Substitutions in a nanobody directed at an SRPBCC domain protein

The target was an SRPBCC domain-containing protein from the Bacteroidota/Chlorobiota group, possibly one domain of a longer chain. Its site combined a helical stretch rich in charged side chains with a hydrophobic patch extending onto neighbouring strands. The binder was a nanobody of 114 residues. All structures and changes in binding described here were predicted by computer, with none measured experimentally.

Target sequence: MGSIRHILHINRNIEDVKSAILEKDHLISWYTNDITIKDIESNKMEFKFGDISATALITLDANIIEWKYVDSTFEMLIGNSLTFTLEEKENKTRVLAEQNGFDLESDMCANFNFSLGKYLESLRQYLQYGDKEGWGCEDYRS

Starting nanobody: DVQLQESGGGLVQAGGSLRLSCAASGSILSMDTLGWWRQAPGKEREFVARIYLQNLIDLADSVKGRFTISIDSAENTLALQMNRLKPEDTAVYYCFAKNDNDYWGQGTQVTVSS

A model of the two together, with the target as the first chain:
């Protein structure tokens, strides 16, 4: 079992990057336009991509954001996490995204690797240029 | 359409404490993000503290250990407890709330004398 890892650099301060990853108002632009806050007191968000869904328990510890999956149409995600580790230098933010729980030799891992990379680029384009390329958005790249 | 009103600012000696309060005309619990920003003379507005989803707390490094942010849902207010104040904390402090729209208060002056 291993982790998919992506590093990207975003020309925005860390507070803007945190907001984009934590707030539904931003997530609907770069990730998916179909989000439900399940229980605001327990920090759960459900992300839907048509028939595909995942529900994450969201935590923030300093500059580390964790989406821990508690439910999903992909059963292998349950109990695993997508983690964003943020580092700011000179008003730019380095993002290390790590998604654990994969058999790195599997086609499933290869598919998630590409999809995660696609959505992380969507995040960068959204933050830097305001592009709205999330699933279900007009400019989504299918 | 949400109005935010700060109170509790004033003049305080270094090492002292102040508690800022922010009252909202709409439900504070309907907001995705709540927080405090500040602006010192001649500087840009800077982040101080915020709460995402009512309980994920983030604090600027310069105020960690000294400031505490909290929600009083019964009173529909956001609070900032500021302890061990320093002259560099002198600024206008703004309440912030966000859902589909951004809402800012008018600001309250905090002045810390040496």
């Amino acid at each position: 079992m291993g982790s998919i890892r992506h590093i990207l650099h975003i020309n925005r301060n860390i507070e803007d990057v945190k907001s984009a990853i934590l707030e539904k108002d931003h997530l609907i632009s770069w990730y998916t336009n179909d989000i439900t806050i399940k229980d605001i007191e327990s920090n759960k968000m459900e992300f839907k991509f048509g028939d595909i869904s995942a529900t994450a328990l969201i935590t923030l510890d300093a500059n580390i954001i964790e989406w821990k999956y508690v439910d999903s149409t992909f059963e292998m995600l349950i109990g695993n996490s997508l983690t964003f580790t943020l580092e700011e230098k000179e008003n730019k933010t380095r993002v290390l995204a790590e998604q654990n729980g994969f058999d790195l030799e599997s086609d499933m891992c290869a598919n998630f690797n590409f999809s995660l990379g696609k959505y992380l680029e969507s995040l960068r384009q959204y933050l830097q240029y305001g592009d709205k390329e999330g699933w279900g958005c007009e400019d989504y790249r299918s | 359409d949400v109005q935010l009103q700060e109170s509790g600012g004033g003049l305080v000696q270094a090492g002292g404490s102040l508690r800022l309060s922010c009252a909202a005309s709409g439900s504070i619990l309907s907001m995705d993000t709540l927080g405090w920003w500040r602006q010192a003379p001649g500087k840009e507005r800077e982040f101080v503290a915020r709460i995402y989803l009512q309980n994920l707390i983030d604090l600027a490094d310069s105020v960690k250990g000294r400031f505490t942010i909290s929600i009083d849902s019964a009173e529909n207010t956001l609070a900032l407890q500021m302890n061990r104040l320093k002259p560099e904390d002198t600024a206008v402090y703004y309440c912030f709330a966000k859902n589909d729209n951004d809402y800012w208060g008018q600001g309250t002056q905090v002045t810390v004398s040496s």

Residues are numbered sequentially along each chain, without an antibody numbering scheme. In the starting model, the nanobody's CDR2 lay across target residues Leu22, Ile40, Met45, Ile58 and Leu60 and also reached Glu15, Lys18, Ser19 and Asn43. CDR1 and CDR3 met the target around Glu23 and Asp25, while framework Phe47 rested on target Glu15. Each variant carried one nanobody substitution and was compared with the running best.

The first variant, N55K in CDR2, improved the modelled interface. Asn55 had formed a hydrogen bond with target Asn43, whereas the lysine lay against that residue without one. Nearby, binder Leu56 lost contact with Asn43, and binder Leu53 gained a backbone hydrogen bond and packing with target Ser42. The benefit may therefore have come from the loop settling differently. N55K was carried forward.

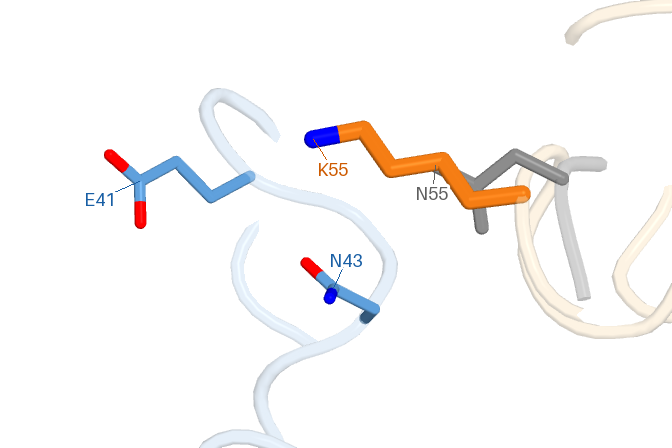
N55K beside target Glu41 and Asn43, with the old side chain gray, the new one orange and target residues blue. The close-ups each come from a single predicted structure, whose polar contacts are dashed; only those that persist from model to model count as bonds in the text.

With L56F, also in CDR2, the predicted effect was strongly negative. Leu56 had rested on the strand residues Ile58 and Thr59 of the target, and the variant could not be placed with confidence. Phenylalanine is also hydrophobic, but its larger, rigid ring may have fitted poorly where a branched chain had sat.

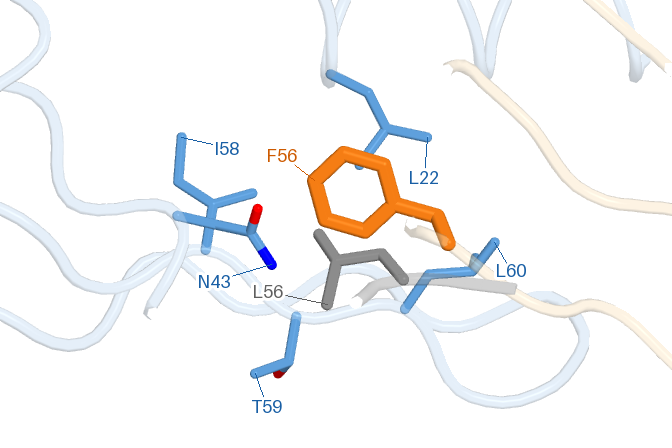
L56F with target Leu22, Asn43, Ile58, Thr59 and Leu60.

K98L in CDR3 made the modelled interface deteriorate sharply. Lys98 had formed salt bridges with both Glu23 and Asp25 of the target, and no reliable binding arrangement emerged without it. Leucine cannot pair with carboxylates, so this acidic spot probably needed the positive charge.

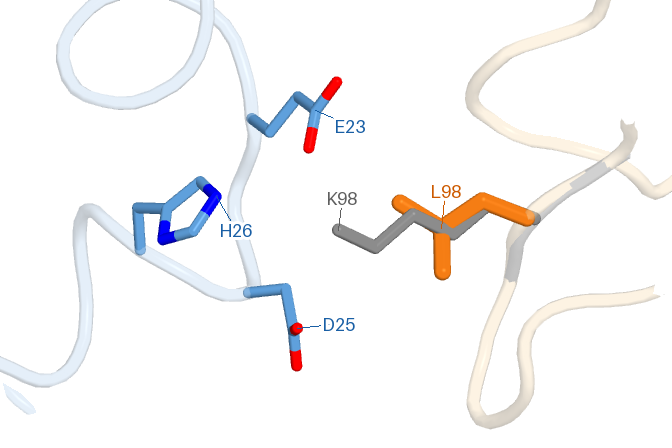
K98L laid onto the earlier design's pose, near target Glu23, Asp25 and His26.

The predicted effect of D58H in CDR2 was strongly negative. Asp58 had touched target Lys18 and Leu60 and formed a salt bridge with the lysine. Histidine is bulkier and mostly neutral, which may explain why the variant's position on the target became uncertain.

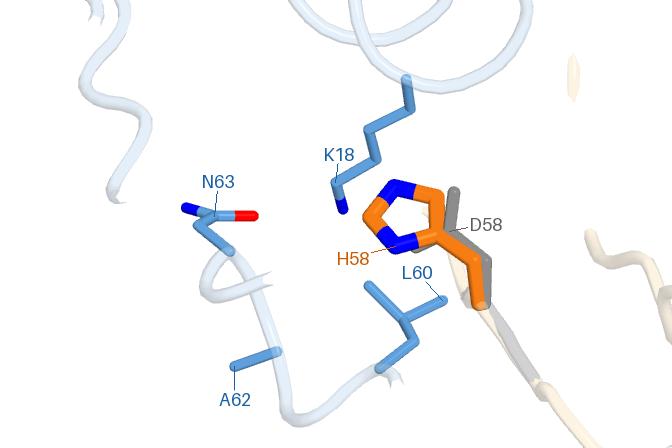
D58H superimposed on the earlier pose, with target Lys18, Leu60, Ala62 and Asn63.

Y52R in CDR2 caused a large deterioration of the modelled interface, leaving no dependable pose. The tyrosine ring had lain against target Leu22, Glu23 and Leu60. Although arginine might in principle pair with the glutamate, a flexible, charged chain was probably a poor replacement for a ring beside two leucines.

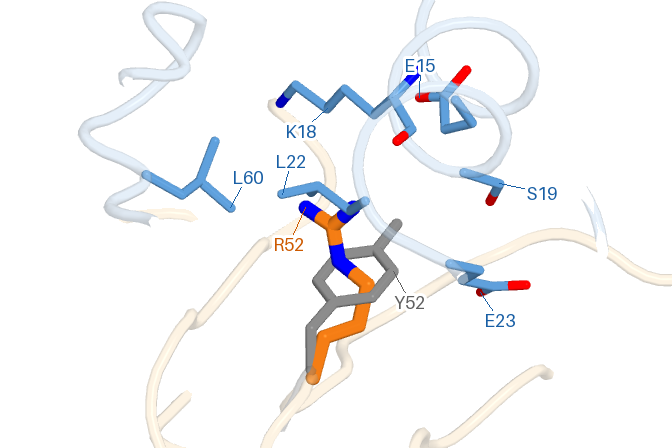
Y52R overlaid on the earlier pose, among target Glu15, Lys18, Ser19, Leu22, Glu23 and Leu60.

For Q54S in CDR2, the predicted effect was strongly negative. In the running best, Gln54 only grazed target Ser42, yet the serine variant had no convincing placement. So slight a contact did not explain the loss.

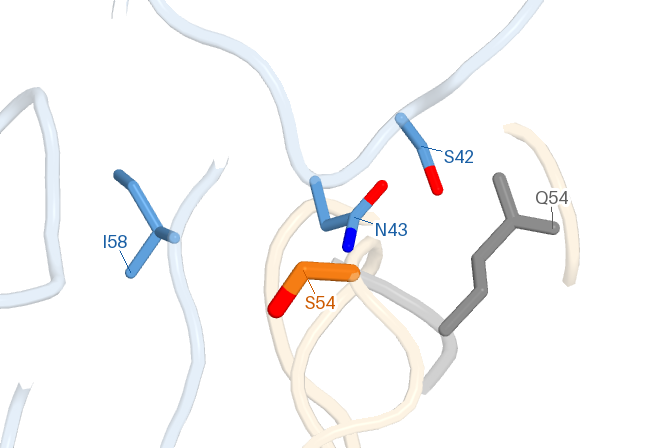
Q54S laid onto the earlier pose, near target Ser42, Asn43 and Ile58.

Q54N likewise made the modelled interface much worse, with no trustworthy pose. Asparagine keeps the amide of glutamine but is one methylene group shorter. Together, the two variants suggested that reach or an influence on loop shape mattered here, though the contacts established neither.

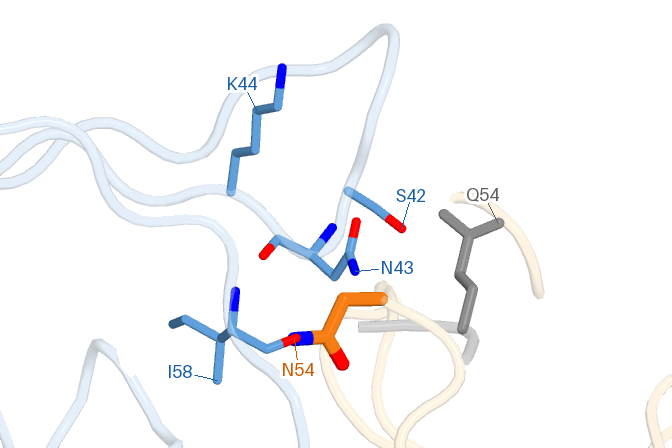
Q54N set on the earlier pose, with target Ser42, Asn43, Lys44 and Ile58.

With Y52F, the modelled interface improved greatly. Phenylalanine kept the ring's contacts with target Leu22, Glu23 and Leu60, and binder Leu56 now reached Leu60 as well. The tyrosine hydroxyl had made no hydrogen bond to the target, so its removal plausibly spared the cost of burying a polar group and let the hydrophobic side chains fit together better. Y52F joined N55K in the running best.

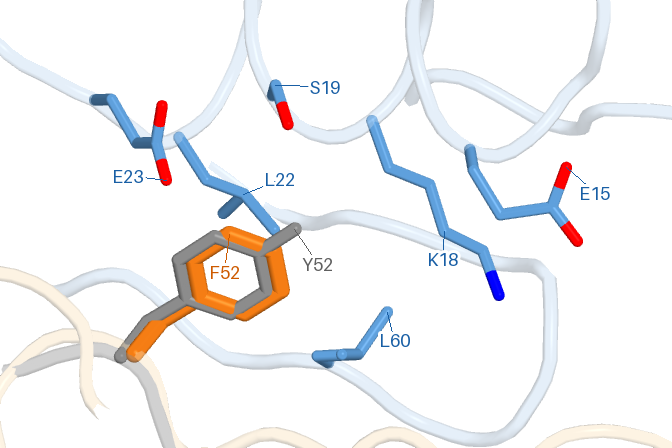
Y52F among target Glu15, Lys18, Ser19, Leu22, Glu23 and Leu60.

D32Y in CDR1 had a positive predicted effect. Asp32 had only brushed target Lys24 and Ile37, whereas tyrosine lay against Ile37 and Ile40. CDR2 also adjusted: Leu53 gained contacts with target Ile40 and Ile58, and Gln54 with Ile40, while Leu53 lost its links to Ser42 and Lys55 left Asn43. An aromatic ring probably suited the isoleucines better than a carboxylate, extending the hydrophobic contact. The running best became D32Y+Y52F+N55K.

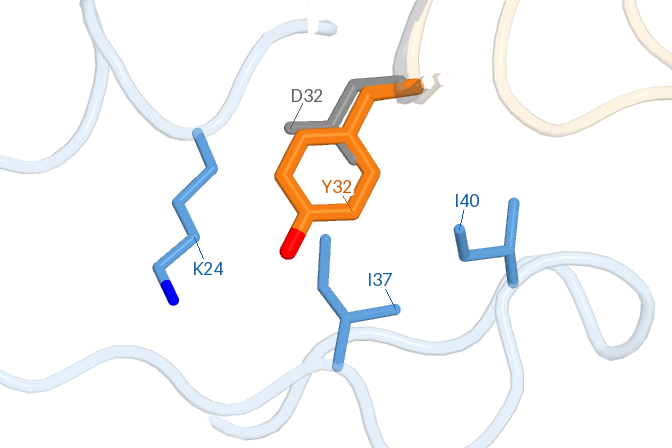
D32Y beside target Lys24, Ile37 and Ile40.

R50K in CDR2 made the modelled interface deteriorate severely. Arg50 had rested on target Glu15 and donated hydrogen bonds to its backbone and to Ser19. Lysine kept the Ser19 bond and formed a salt bridge with Glu23, but it lost Glu15, and binder Leu53 parted from target Ile58. Charge alone was apparently insufficient, since the broad guanidinium group of arginine could engage two points on the helix at once.

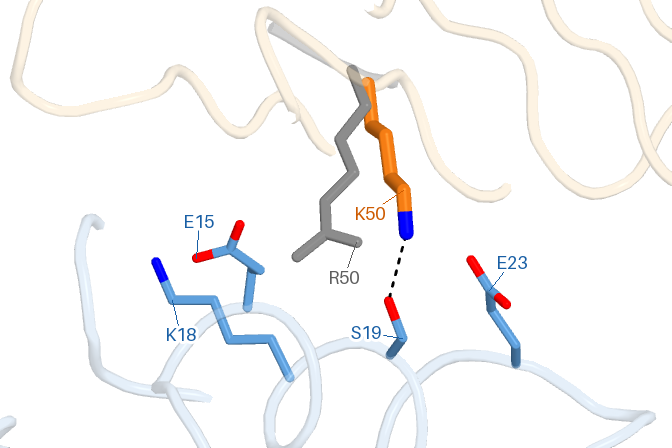
R50K with target Glu15, Lys18, Ser19 and Glu23.

The predicted effect of D58G was negative. The salt bridge and packing with target Lys18 disappeared, leaving glycine in only faint contact with Leu60. Binder Arg50 gained a salt bridge with target Glu15, but Leu53 lost its contact with Ile58. The loss was smaller than with histidine, perhaps because glycine removed the charge without adding bulk.

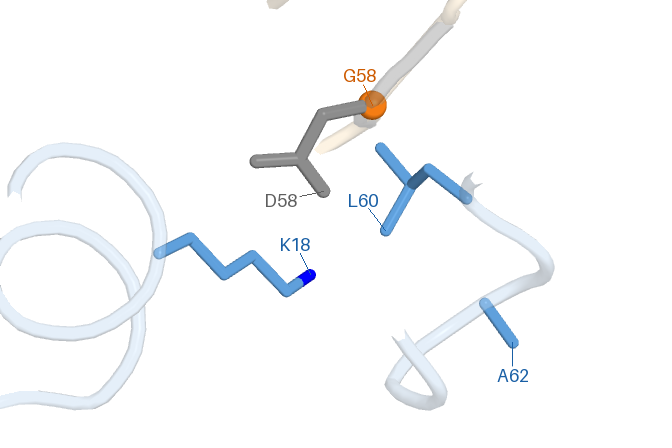
D58G near target Lys18, Leu60 and Ala62.

F52T led to a large deterioration of the modelled interface, and the nanobody could no longer be positioned reliably. Threonine is small and partly polar, and was unlikely to span target Leu22, Glu23 and Leu60 as phenylalanine had. Taken with the arginine and tyrosine results, this pointed to a preference for a nonpolar ring.

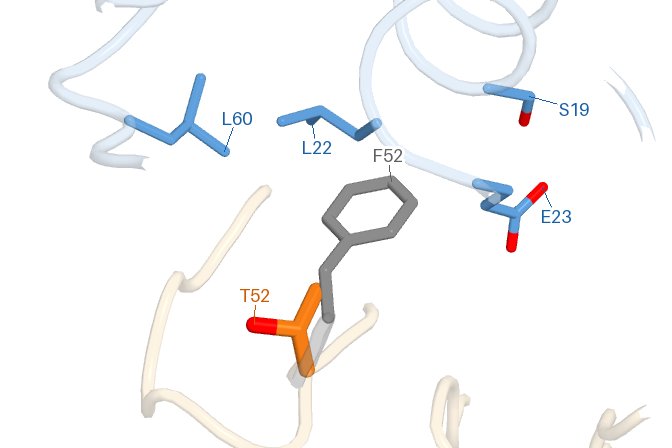
F52T laid onto the earlier pose, with target Ser19, Leu22, Glu23 and Leu60.

With D58F, the predicted effect was strongly negative and the pose uncertain. Phenylalanine could not reproduce the salt bridge between Asp58 and target Lys18. All three replacements here had removed the negative charge, and the two with rings fared worst, which suggested that space was also limited.

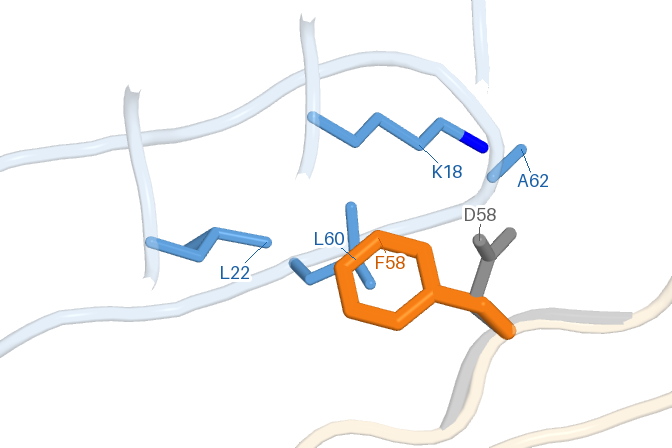
D58F superimposed on the earlier pose, near target Lys18, Leu22, Leu60 and Ala62.

The modelled interface deteriorated with Q54R. By this stage Gln54 lay against target Ile40 and Glu41, and arginine kept both contacts while adding a salt bridge to Glu41. The contacts thus gave no explanation for the decline, and an extra ion pair proved no guarantee of a better prediction.

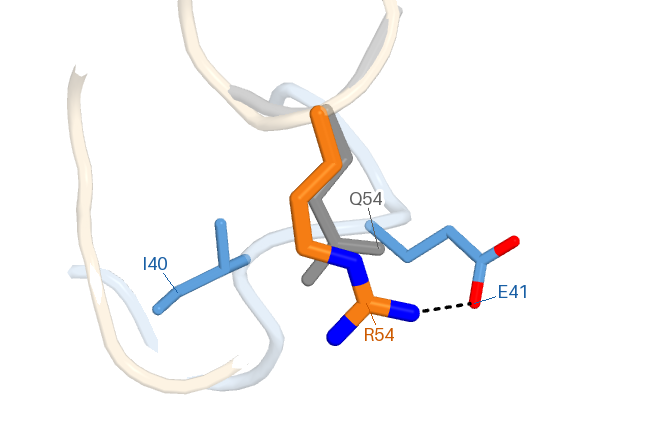
Q54R beside target Ile40 and Glu41.

T33K in CDR1 had a strongly negative predicted effect. Thr33 had packed against target Glu23 and hydrogen bonded to it, and lysine exchanged that bond for a salt bridge. However, binder Lys98 lost its packing with Glu23, and Leu53 lost its contact with target Ile58. A second long, positive side chain may have crowded a glutamate that already had a partner.

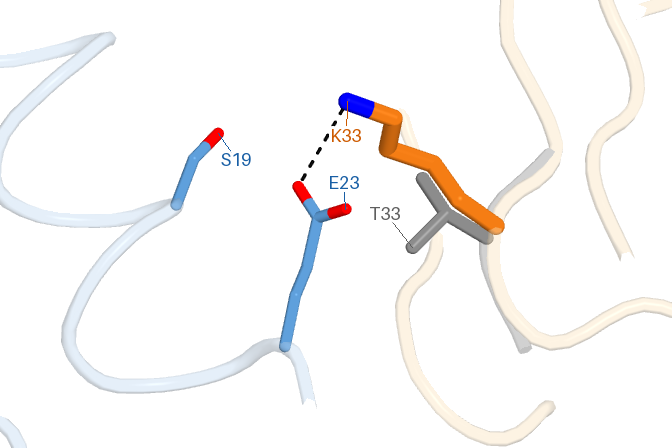
T33K with target Ser19 and Glu23.

The best design overall was D32Y+Y52F+N55K. Its modelled interface was far better than that of the starting nanobody and was predicted with confidence. In this model, Lys55 lay against target Glu41 and hydrogen bonded to its backbone.

Final nanobody: DVQLQESGGGLVQAGGSLRLSCAASGSILSMYTLGWWRQAPGKEREFVARIFLQKLIDLADSVKGRFTISIDSAENTLALQMNRLKPEDTAVYYCFAKNDNDYWGQGTQVTVSS

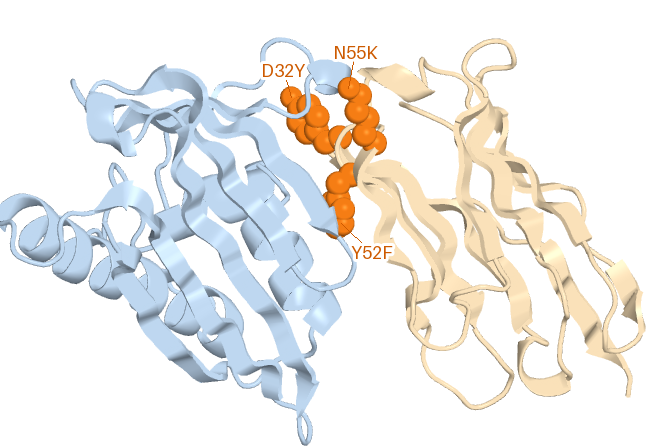
The whole final complex, with the target pale blue, the binder pale orange and the side chains that differ from the start as orange spheres.

For this target, the predictions favored a closely fitted hydrophobic surface flanked by specific polar partners. The nonpolar part called for phenylalanine at binder position 52 against target Leu22 and Leu60, tyrosine at 32 against Ile37 and Ile40, and leucine at 56 against Ile58, Thr59 and Leu60. Leu53, which was never varied, covered target Ile40, Met45 and Ile58. Around this surface, the models preferred arginine at 50 for target Glu15 and Ser19, aspartate at 58 for Lys18, lysine at 98 for Glu23 and Asp25, and the small hydrogen-bonding threonine at 33 for Glu23. Beside target Glu41, they favored glutamine at 54 and lysine at 55.

The predictions argued against rings at 56 or 58, polar side chains at 52, shorter ones at 54, and loss of the charge at 58 or 98. They also discouraged substituting a basic residue simply because an acidic one lay nearby, since the new salt bridges from positions 33, 50 and 54 all came with a poorer modelled interface.